Interviewer: The target is a YutD family protein from the Terrabacteria group.

Target sequence: MIIVNGKVFELVKEYREAFNEQVFREKYTEALDKYDVIVGDISSNILRLKGFTTKDPTSPNYVKNIPDYINESCNYNCPYFILKRVKNNE

Starting minibinder: SSLSAEEVREEIEQMIEEIEEALEVVAEIDAGPPDDGDIMRLEFLLIYVKLLYDEVEEEMSGADRAFIQKRLDEVEAKIKEYAKKLEERRARR

Modelled complex:
């Protein structure tokens, strides 16, 4: 369970130990606040974050597009992770 | 959040469709040896279904939840089997 900017995320997938909570917090920006899924990938030892949504199948950021993003951004099976926003109303 | 009954039904059908696709991929892999791309393909189908499941879980019947979970377990078991086969093959080289 990861908390950032008042939002709670659950780690859904971690490939090659990609997830570091401190680095994630350092890279997180308000631009990601509108997404309920976050993909992180580590290419050339630099963490990049990209927001995705489960809410709009016509969006270029719809979660079905995650595999294409990973294939374009991750050379040689780079480490990556996927976070899902947890509904905040306990 | 405020999905209509029709939207919930459509998401359940989407999950079933994706599970059927995953089982077709399993059949293809069983006909030949798995590789990393095959495992990744199955894992993304599984992740996609799980993300949709979280969206509609509270609106699903117990029967629908059990059906989807059982099929996800079947696919996940296959992924583990294929990963083990791939590791064994690499160890022989």
């Amino acid at each position: 369970m990861i908390i950032v900017n008042g939002k709670v995320f659950e780690l859904v997938k971690e490939y090659r130990e990609a997830f570091n909570e401190q680095v994630f917090r350092e890279k997180y920006t308000e631009a990601l606040d509108k997404y309920d899924v976050i993909v992180g990938d580590i290419s050339s030892n630099i963490l990049r974050l990209k927001g995705f949504t489960t809410k709009d199948p016509t969006s270029p950021n719809y979660v079905k597009n995650i595999p294409d993003y990973i294939n374009e951004s991750c050379n040689y099976n780079c480490p990556y992770f996927i976070l899902k926003r947890v509904k905040n109303n306990e | 959040s405020s999905l209509s009954a029709e939207e919930v039904r459509e998401e359940i059908e989407q999950m079933i469709e994706e599970i059927e696709e995953a089982l077709e991929v399993v059949a293809e892999i069983d006909a030949g040896p798995p590789d990393d791309g095959d495992i990744m393909r199955l894992e993304f189908l599984l992740i996609y279904v799980k993300l949709l499941y979280d969206e509609v879980e509270e609106e699903m019947s117990g029967a629908d939840r059990a059906f989807i979970q059982k099929r996800l377990d079947e696919v996940e078991a296959k992924i583990k089997e294929y990963a083990k086969k791939l590791e064994e093959r690499r160890a022989r080289r």

Designer: Every structure and binding outcome here is a computed prediction, not a measurement.

Interviewer: What happens with Ile47 to Thr and Tyr48 to Arg in the binder's second helix?

Designer: A large predicted loss, so the start remains our reference, the best design so far. Ile47 rests against target Lys13 and Ile82, while Tyr48 covers target Tyr62, Val63 and Lys64, hydrogen bonding to Tyr62. The variant has no reliable pose, perhaps because polar replacements sacrifice hydrophobic packing.

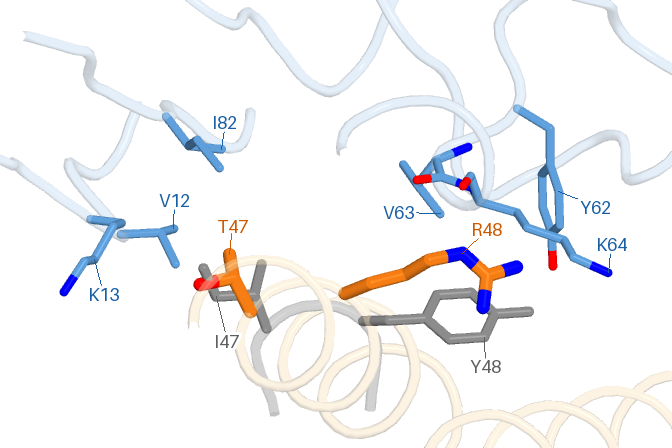
Ile47 to Thr and Tyr48 to Arg, with old side chains gray, new ones orange, and target residues, including Tyr62 and Ile82, blue. Throughout, dashed lines are the polar contacts of just the one model drawn; only those that persist from model to model count as bonds in the text.

Interviewer: And Glu11 to Ser in the first helix, with Met40 to Lys in the second?

Designer: This design comes out ahead in the prediction and becomes the reference. The contacts don't explain why: position 11 makes no lasting contact either way, and Lys40 only grazes target Ile70 and Asn71, much as methionine grazes Asn71.

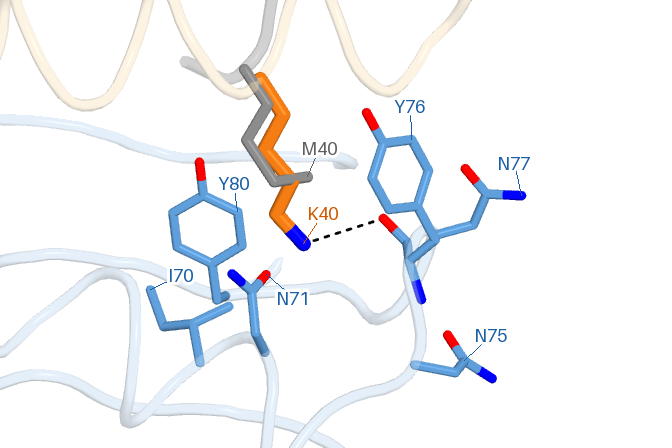
Met40 to Lys near target Ile70 and Asn71.

Interviewer: What about Leu51 to Tyr, Glu55 to Trp and Glu58 to Tyr, along the second helix?

Designer: The modelled interface deteriorates sharply, leaving no trustworthy pose. In the reference, Leu51 meets target Val63 and Lys84, Glu55 forms salt bridges with target Lys55 and Lys84, and Glu58 has no steady partner. The rings may crowd this patch while removing useful charge.

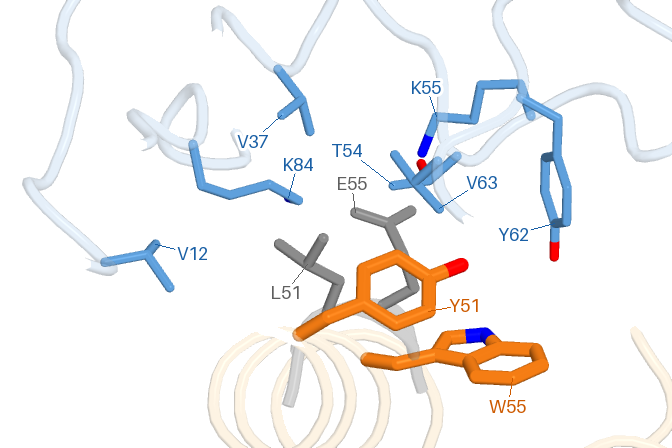
Leu51 to Tyr and Glu55 to Trp, overlaid on the earlier pose near target Lys55, Val63 and Lys84.

Interviewer: How do Glu10 to Leu and Lys40 to Gln fare?

Designer: The prediction is essentially level, so the reference stays. Neither residue at position 10 engages the target, and Gln40 merely brushes target Asn71.

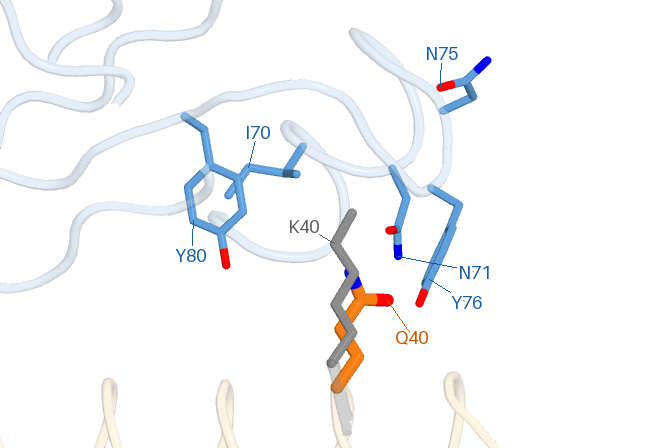
Lys40 to Gln beside target Ile70 and Asn71.

Interviewer: And Gly37 to Phe, Phe44 to His and Glu55 to Ile?

Designer: That falls far behind in the prediction, without a dependable pose. Gly37 has no stable contact, but Phe44 sits against target Pro67, Ile70 and Tyr80. Histidine may be too polar for that hydrophobic patch, and Ile55 cannot form glutamate's salt bridges.

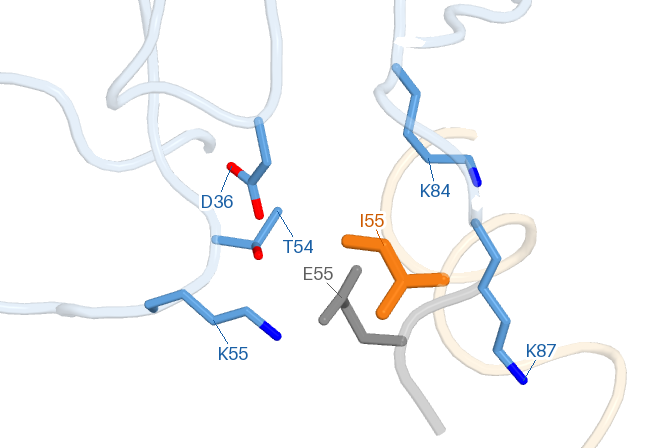
Glu55 to Ile near target Lys55 and Lys84.

Interviewer: What follows from Glu17 to Lys, Val26 to Ile and Lys40 to Gln?

Designer: Little predicted change, and none is kept. Positions 17 and 26, in the first helix, lack steady target contacts before and after, while Gln40 again skims target Asn71.

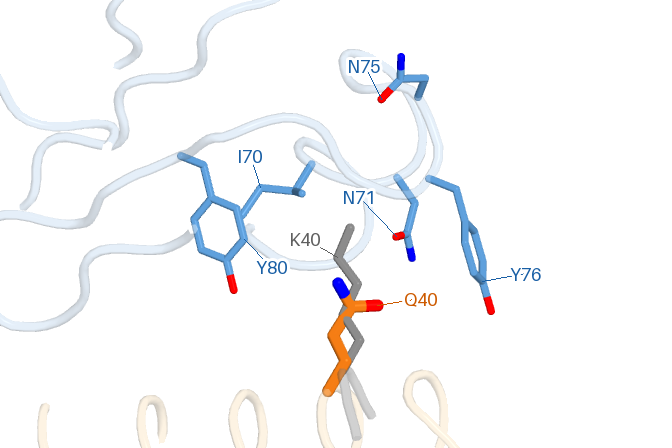
Lys40 to Gln with target Asn71 and Tyr76.

Interviewer: What about Lys40 to Gln, Glu43 to Asp and Tyr48 to Val?

Designer: A predicted gain, and all three enter the reference. Gln40 stays marginal, and Asp43 preserves the salt bridge to target Lys13. Val48 gives up target Tyr62, keeps Val63 and Lys64, and adds Pro67. The binder's first helix also joins in: Gln14 meets target Tyr62, Glu17 forms a salt bridge with target Lys64, and Glu18 leans on that lysine. The smaller valine may let this helix approach, though its effect isn't isolated.

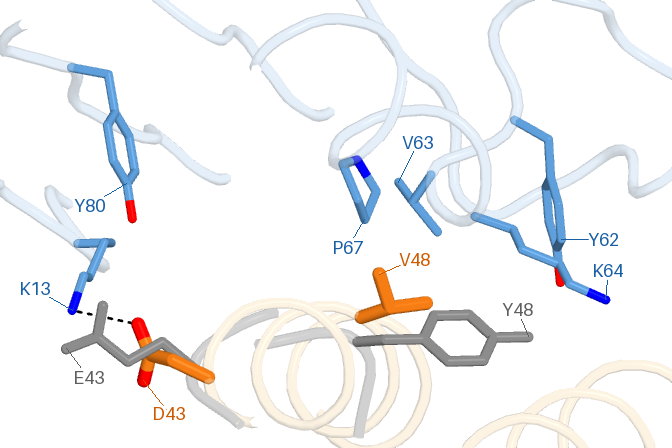
Glu43 to Asp and Tyr48 to Val near target Lys13, Val63, Lys64 and Pro67.

Interviewer: And Glu17 to Gln, Ile47 to Lys and Val48 to Lys?

Designer: The predicted loss is large, with no convincing pose. Gln17 lacks the charge that pairs with target Lys64. The new lysines replace hydrophobic contacts beside target Lys13 and Lys64, where repulsion seems likely.

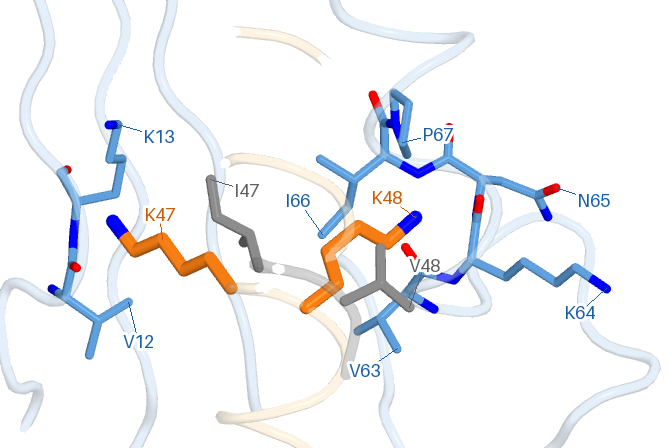
Ile47 to Lys and Val48 to Lys, overlaid on the earlier pose near target Lys13 and Lys64.

Interviewer: How about Leu51 to Gln with Leu52 to Phe?

Designer: It comes out far behind in the prediction and cannot be placed confidently. Leu51 ordinarily contacts target Val37, Val63 and Lys84, and Leu52 contacts target Thr54, Tyr62 and Val63. Glutamine's polarity, phenylalanine's bulk or both could spoil that fit.

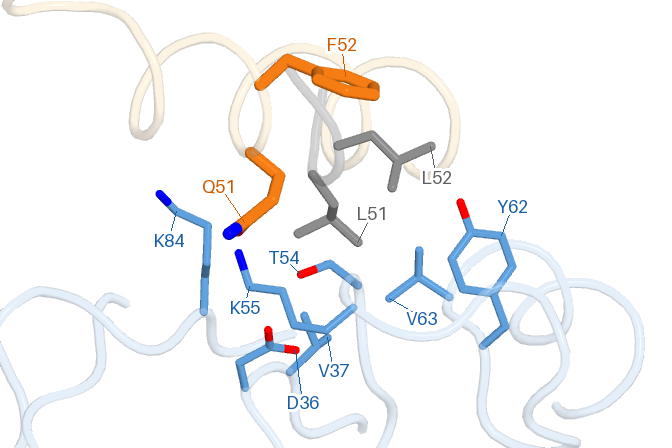
Leu51 to Gln and Leu52 to Phe near target Val37, Tyr62 and Val63.

Interviewer: What do Glu18 to Trp, Phe44 to Trp and Leu51 to Met do?

Designer: The modelled interface deteriorates greatly. Trp44 additionally reaches target Ile66 and Ile82, and Met51 retains leucine's partners, but the binder shifts. Target Lys64 loses its salt bridges to binder positions 17 and 18 and its packing with Val48, while binder Ile47 leaves target Ile82. Extra bulk may gain local contact at its neighbours' expense.

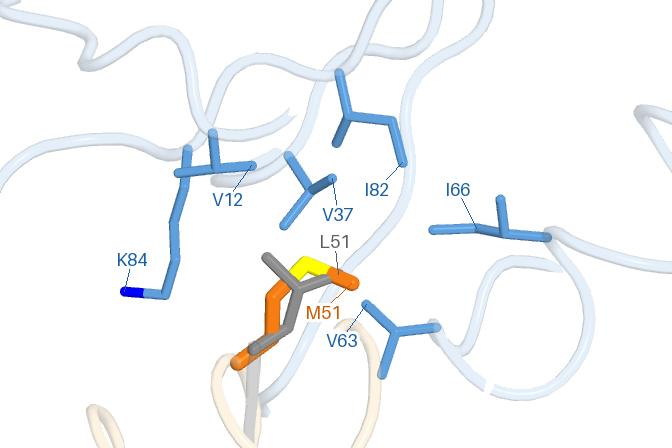
Leu51 to Met among target Val37, Val63 and Lys84.

Interviewer: And Gln14 to Leu, Gln40 to Asp and Glu55 to Gln?

Designer: Together they bring a large predicted loss. Leu14 adds contact with target Lys64, but binder Glu17 and Glu18 let go of it, and Asp40 has no steady partner. Gln55 hydrogen bonds to target Thr54, yet loses the salt bridges and the backbone hydrogen bond with target Lys87. Since glutamine is about glutamate's size, charge may matter here.

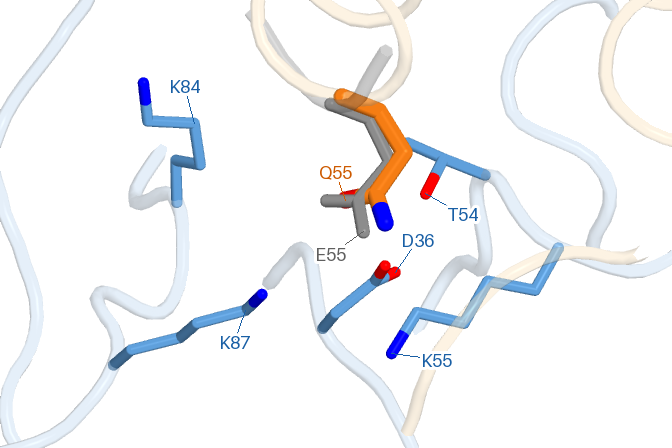
Glu55 to Gln near target Thr54, Lys55 and Lys84.

Interviewer: What about Phe44 to Tyr with Val48 to Gln?

Designer: This design lands far behind in the prediction. Tyr44 keeps the same partners, but Gln48 loses target Pro67, and target Lys64 loses binder Glu17's salt bridge and Glu18's packing. Both substitutions add polar groups where nonpolar surfaces probably fit better.

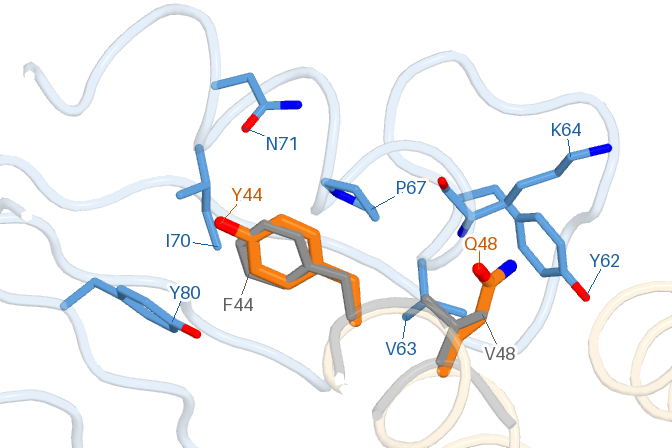
Phe44 to Tyr and Val48 to Gln near target Lys64, Pro67 and Tyr80.

Interviewer: And Glu10 to Gly, Asp54 to Glu and Glu55 to Val?

Designer: A plain predicted loss. Gly10 drops a faint contact with target Pro57, while Glu54 maintains the salt bridge to target Lys84. Val55 retains only packing against target Thr54, and binder Glu17 and Glu18 disengage from target Lys64. Lost charge pairing is a plausible cause.

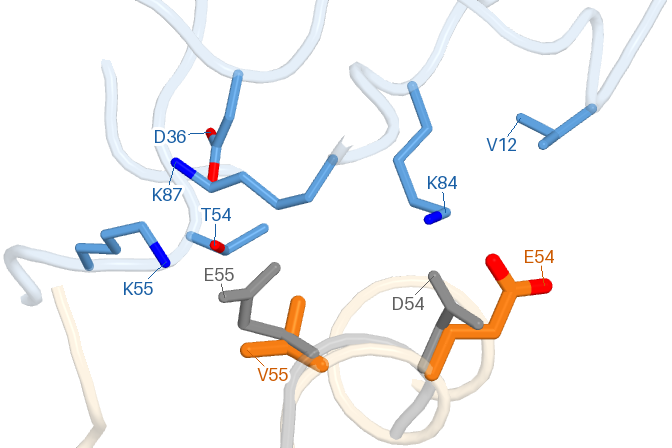
Asp54 to Glu and Glu55 to Val beside target Thr54, Lys55 and Lys84.

Interviewer: How do Glu10 to Phe, Ile47 to Tyr and Val48 to Glu fare?

Designer: The modelled interface deteriorates severely, and no reliable pose emerges. Tyrosine may be too large for isoleucine's place against target Lys13 and Ile82. Glu48 would bring charge against target Val63 and Pro67, perhaps a poor trade even with Lys64 nearby.

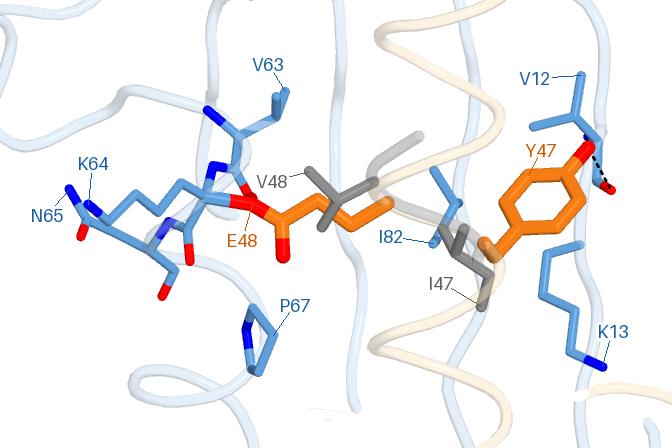
Ile47 to Tyr and Val48 to Glu near target Val63, Pro67 and Ile82.

Interviewer: What about Arg41 to Leu, Phe44 to Leu and, in the third helix, Lys80 to Asp?

Designer: A large predicted gain makes this the reference. Leu41 rests on target Tyr76, where arginine has no lasting contact. Leu44 reaches that ring too, while keeping target Pro67, Ile70 and Tyr80. Binder position 80 remains out of contact. Elsewhere, Gln14 gains target Pro57 and Gln40 gains target Tyr15, although the salt bridges from Glu18 to target Lys64 and from Glu55 to target Lys84 disappear. Hydrophobic packing around Tyr76 may outweigh those losses, but no single substitution can take the credit.

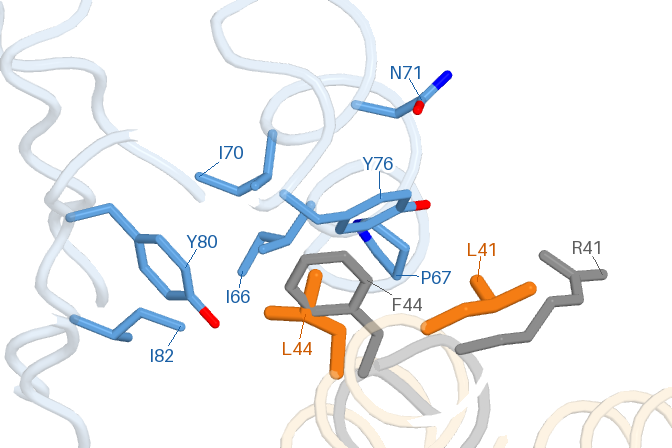
Arg41 to Leu and Phe44 to Leu near target Ile70, Tyr76 and Tyr80.

Interviewer: And Leu51 to Met, Glu55 to Arg and Glu58 to Lys?

Designer: That comes out far behind in the prediction, in a different pose. Met51 leaves target Val37 and Lys84 for Pro67, Ile70 and Tyr80. Arg55 hydrogen bonds to target Asn71 and the backbone of Cys74, Asn75 and Tyr76, while position 58 stays unengaged. Reversing the charge beside target Lys55 may disfavour the original arrangement.

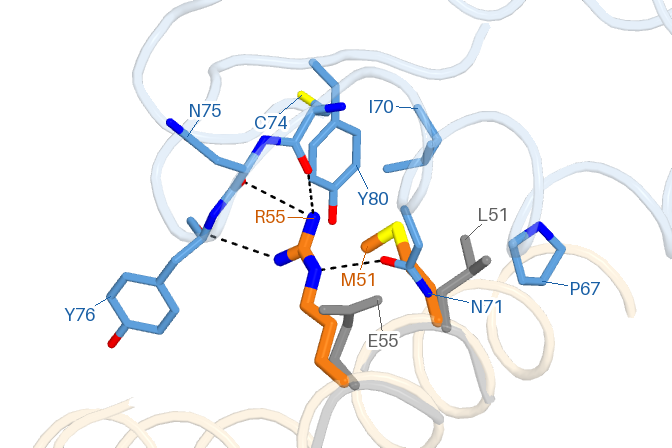
Leu51 to Met and Glu55 to Arg near target Ile70 and Asn71, with the old binder overlaid on the new pose.

Interviewer: Which design is best overall?

Designer: The one carrying Glu11 to Ser, Met40 to Gln, Arg41 to Leu, Glu43 to Asp, Phe44 to Leu, Tyr48 to Val and Lys80 to Asp. It is far ahead of the start in the prediction, with a confidently modelled interface.

Its sequence: SSLSAEEVRESIEQMIEEIEEALEVVAEIDAGPPDDGDIQLLDLLLIVVKLLYDEVEEEMSGADRAFIQKRLDEVEAKIDEYAKKLEERRARR

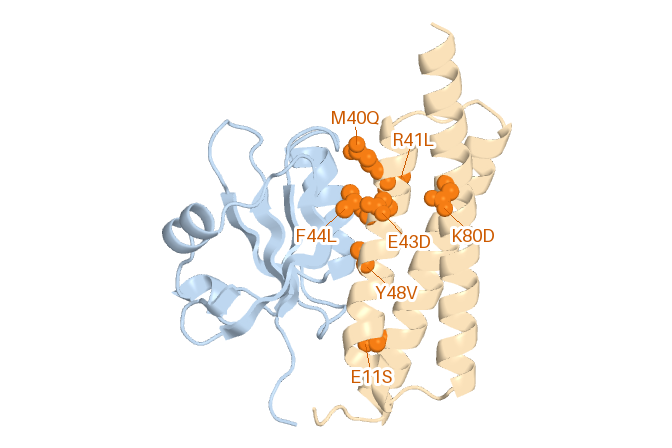
The final complex, with the target pale blue, the binder pale orange and side chains that differ from the start as orange spheres.

Interviewer: What does this target want from a binder?

Designer: The predictions favour moderately sized aliphatic side chains along the second helix: Leu41 and Leu44 around target Tyr76, Ile47 against target Ile82, Val48 and Leu52 around target Val63, and Leu51 against target Val37.

Around that core, they favour acids facing lysines: binder Glu17, Asp43, Asp54 and Glu55 pair with target Lys64, Lys13, Lys84 and Lys55, respectively. Gln14 adds a hydrogen bond to target Lys64, and Gln40 bonds to target Tyr15 and the backbone of Tyr76.

They disfavour designs with polar or charged residues at binder positions 47 and 48, larger or more polar rings at 44, or replacements for Leu51 and Glu55. Because the substitutions come in groups, each of these preferences remains an inference.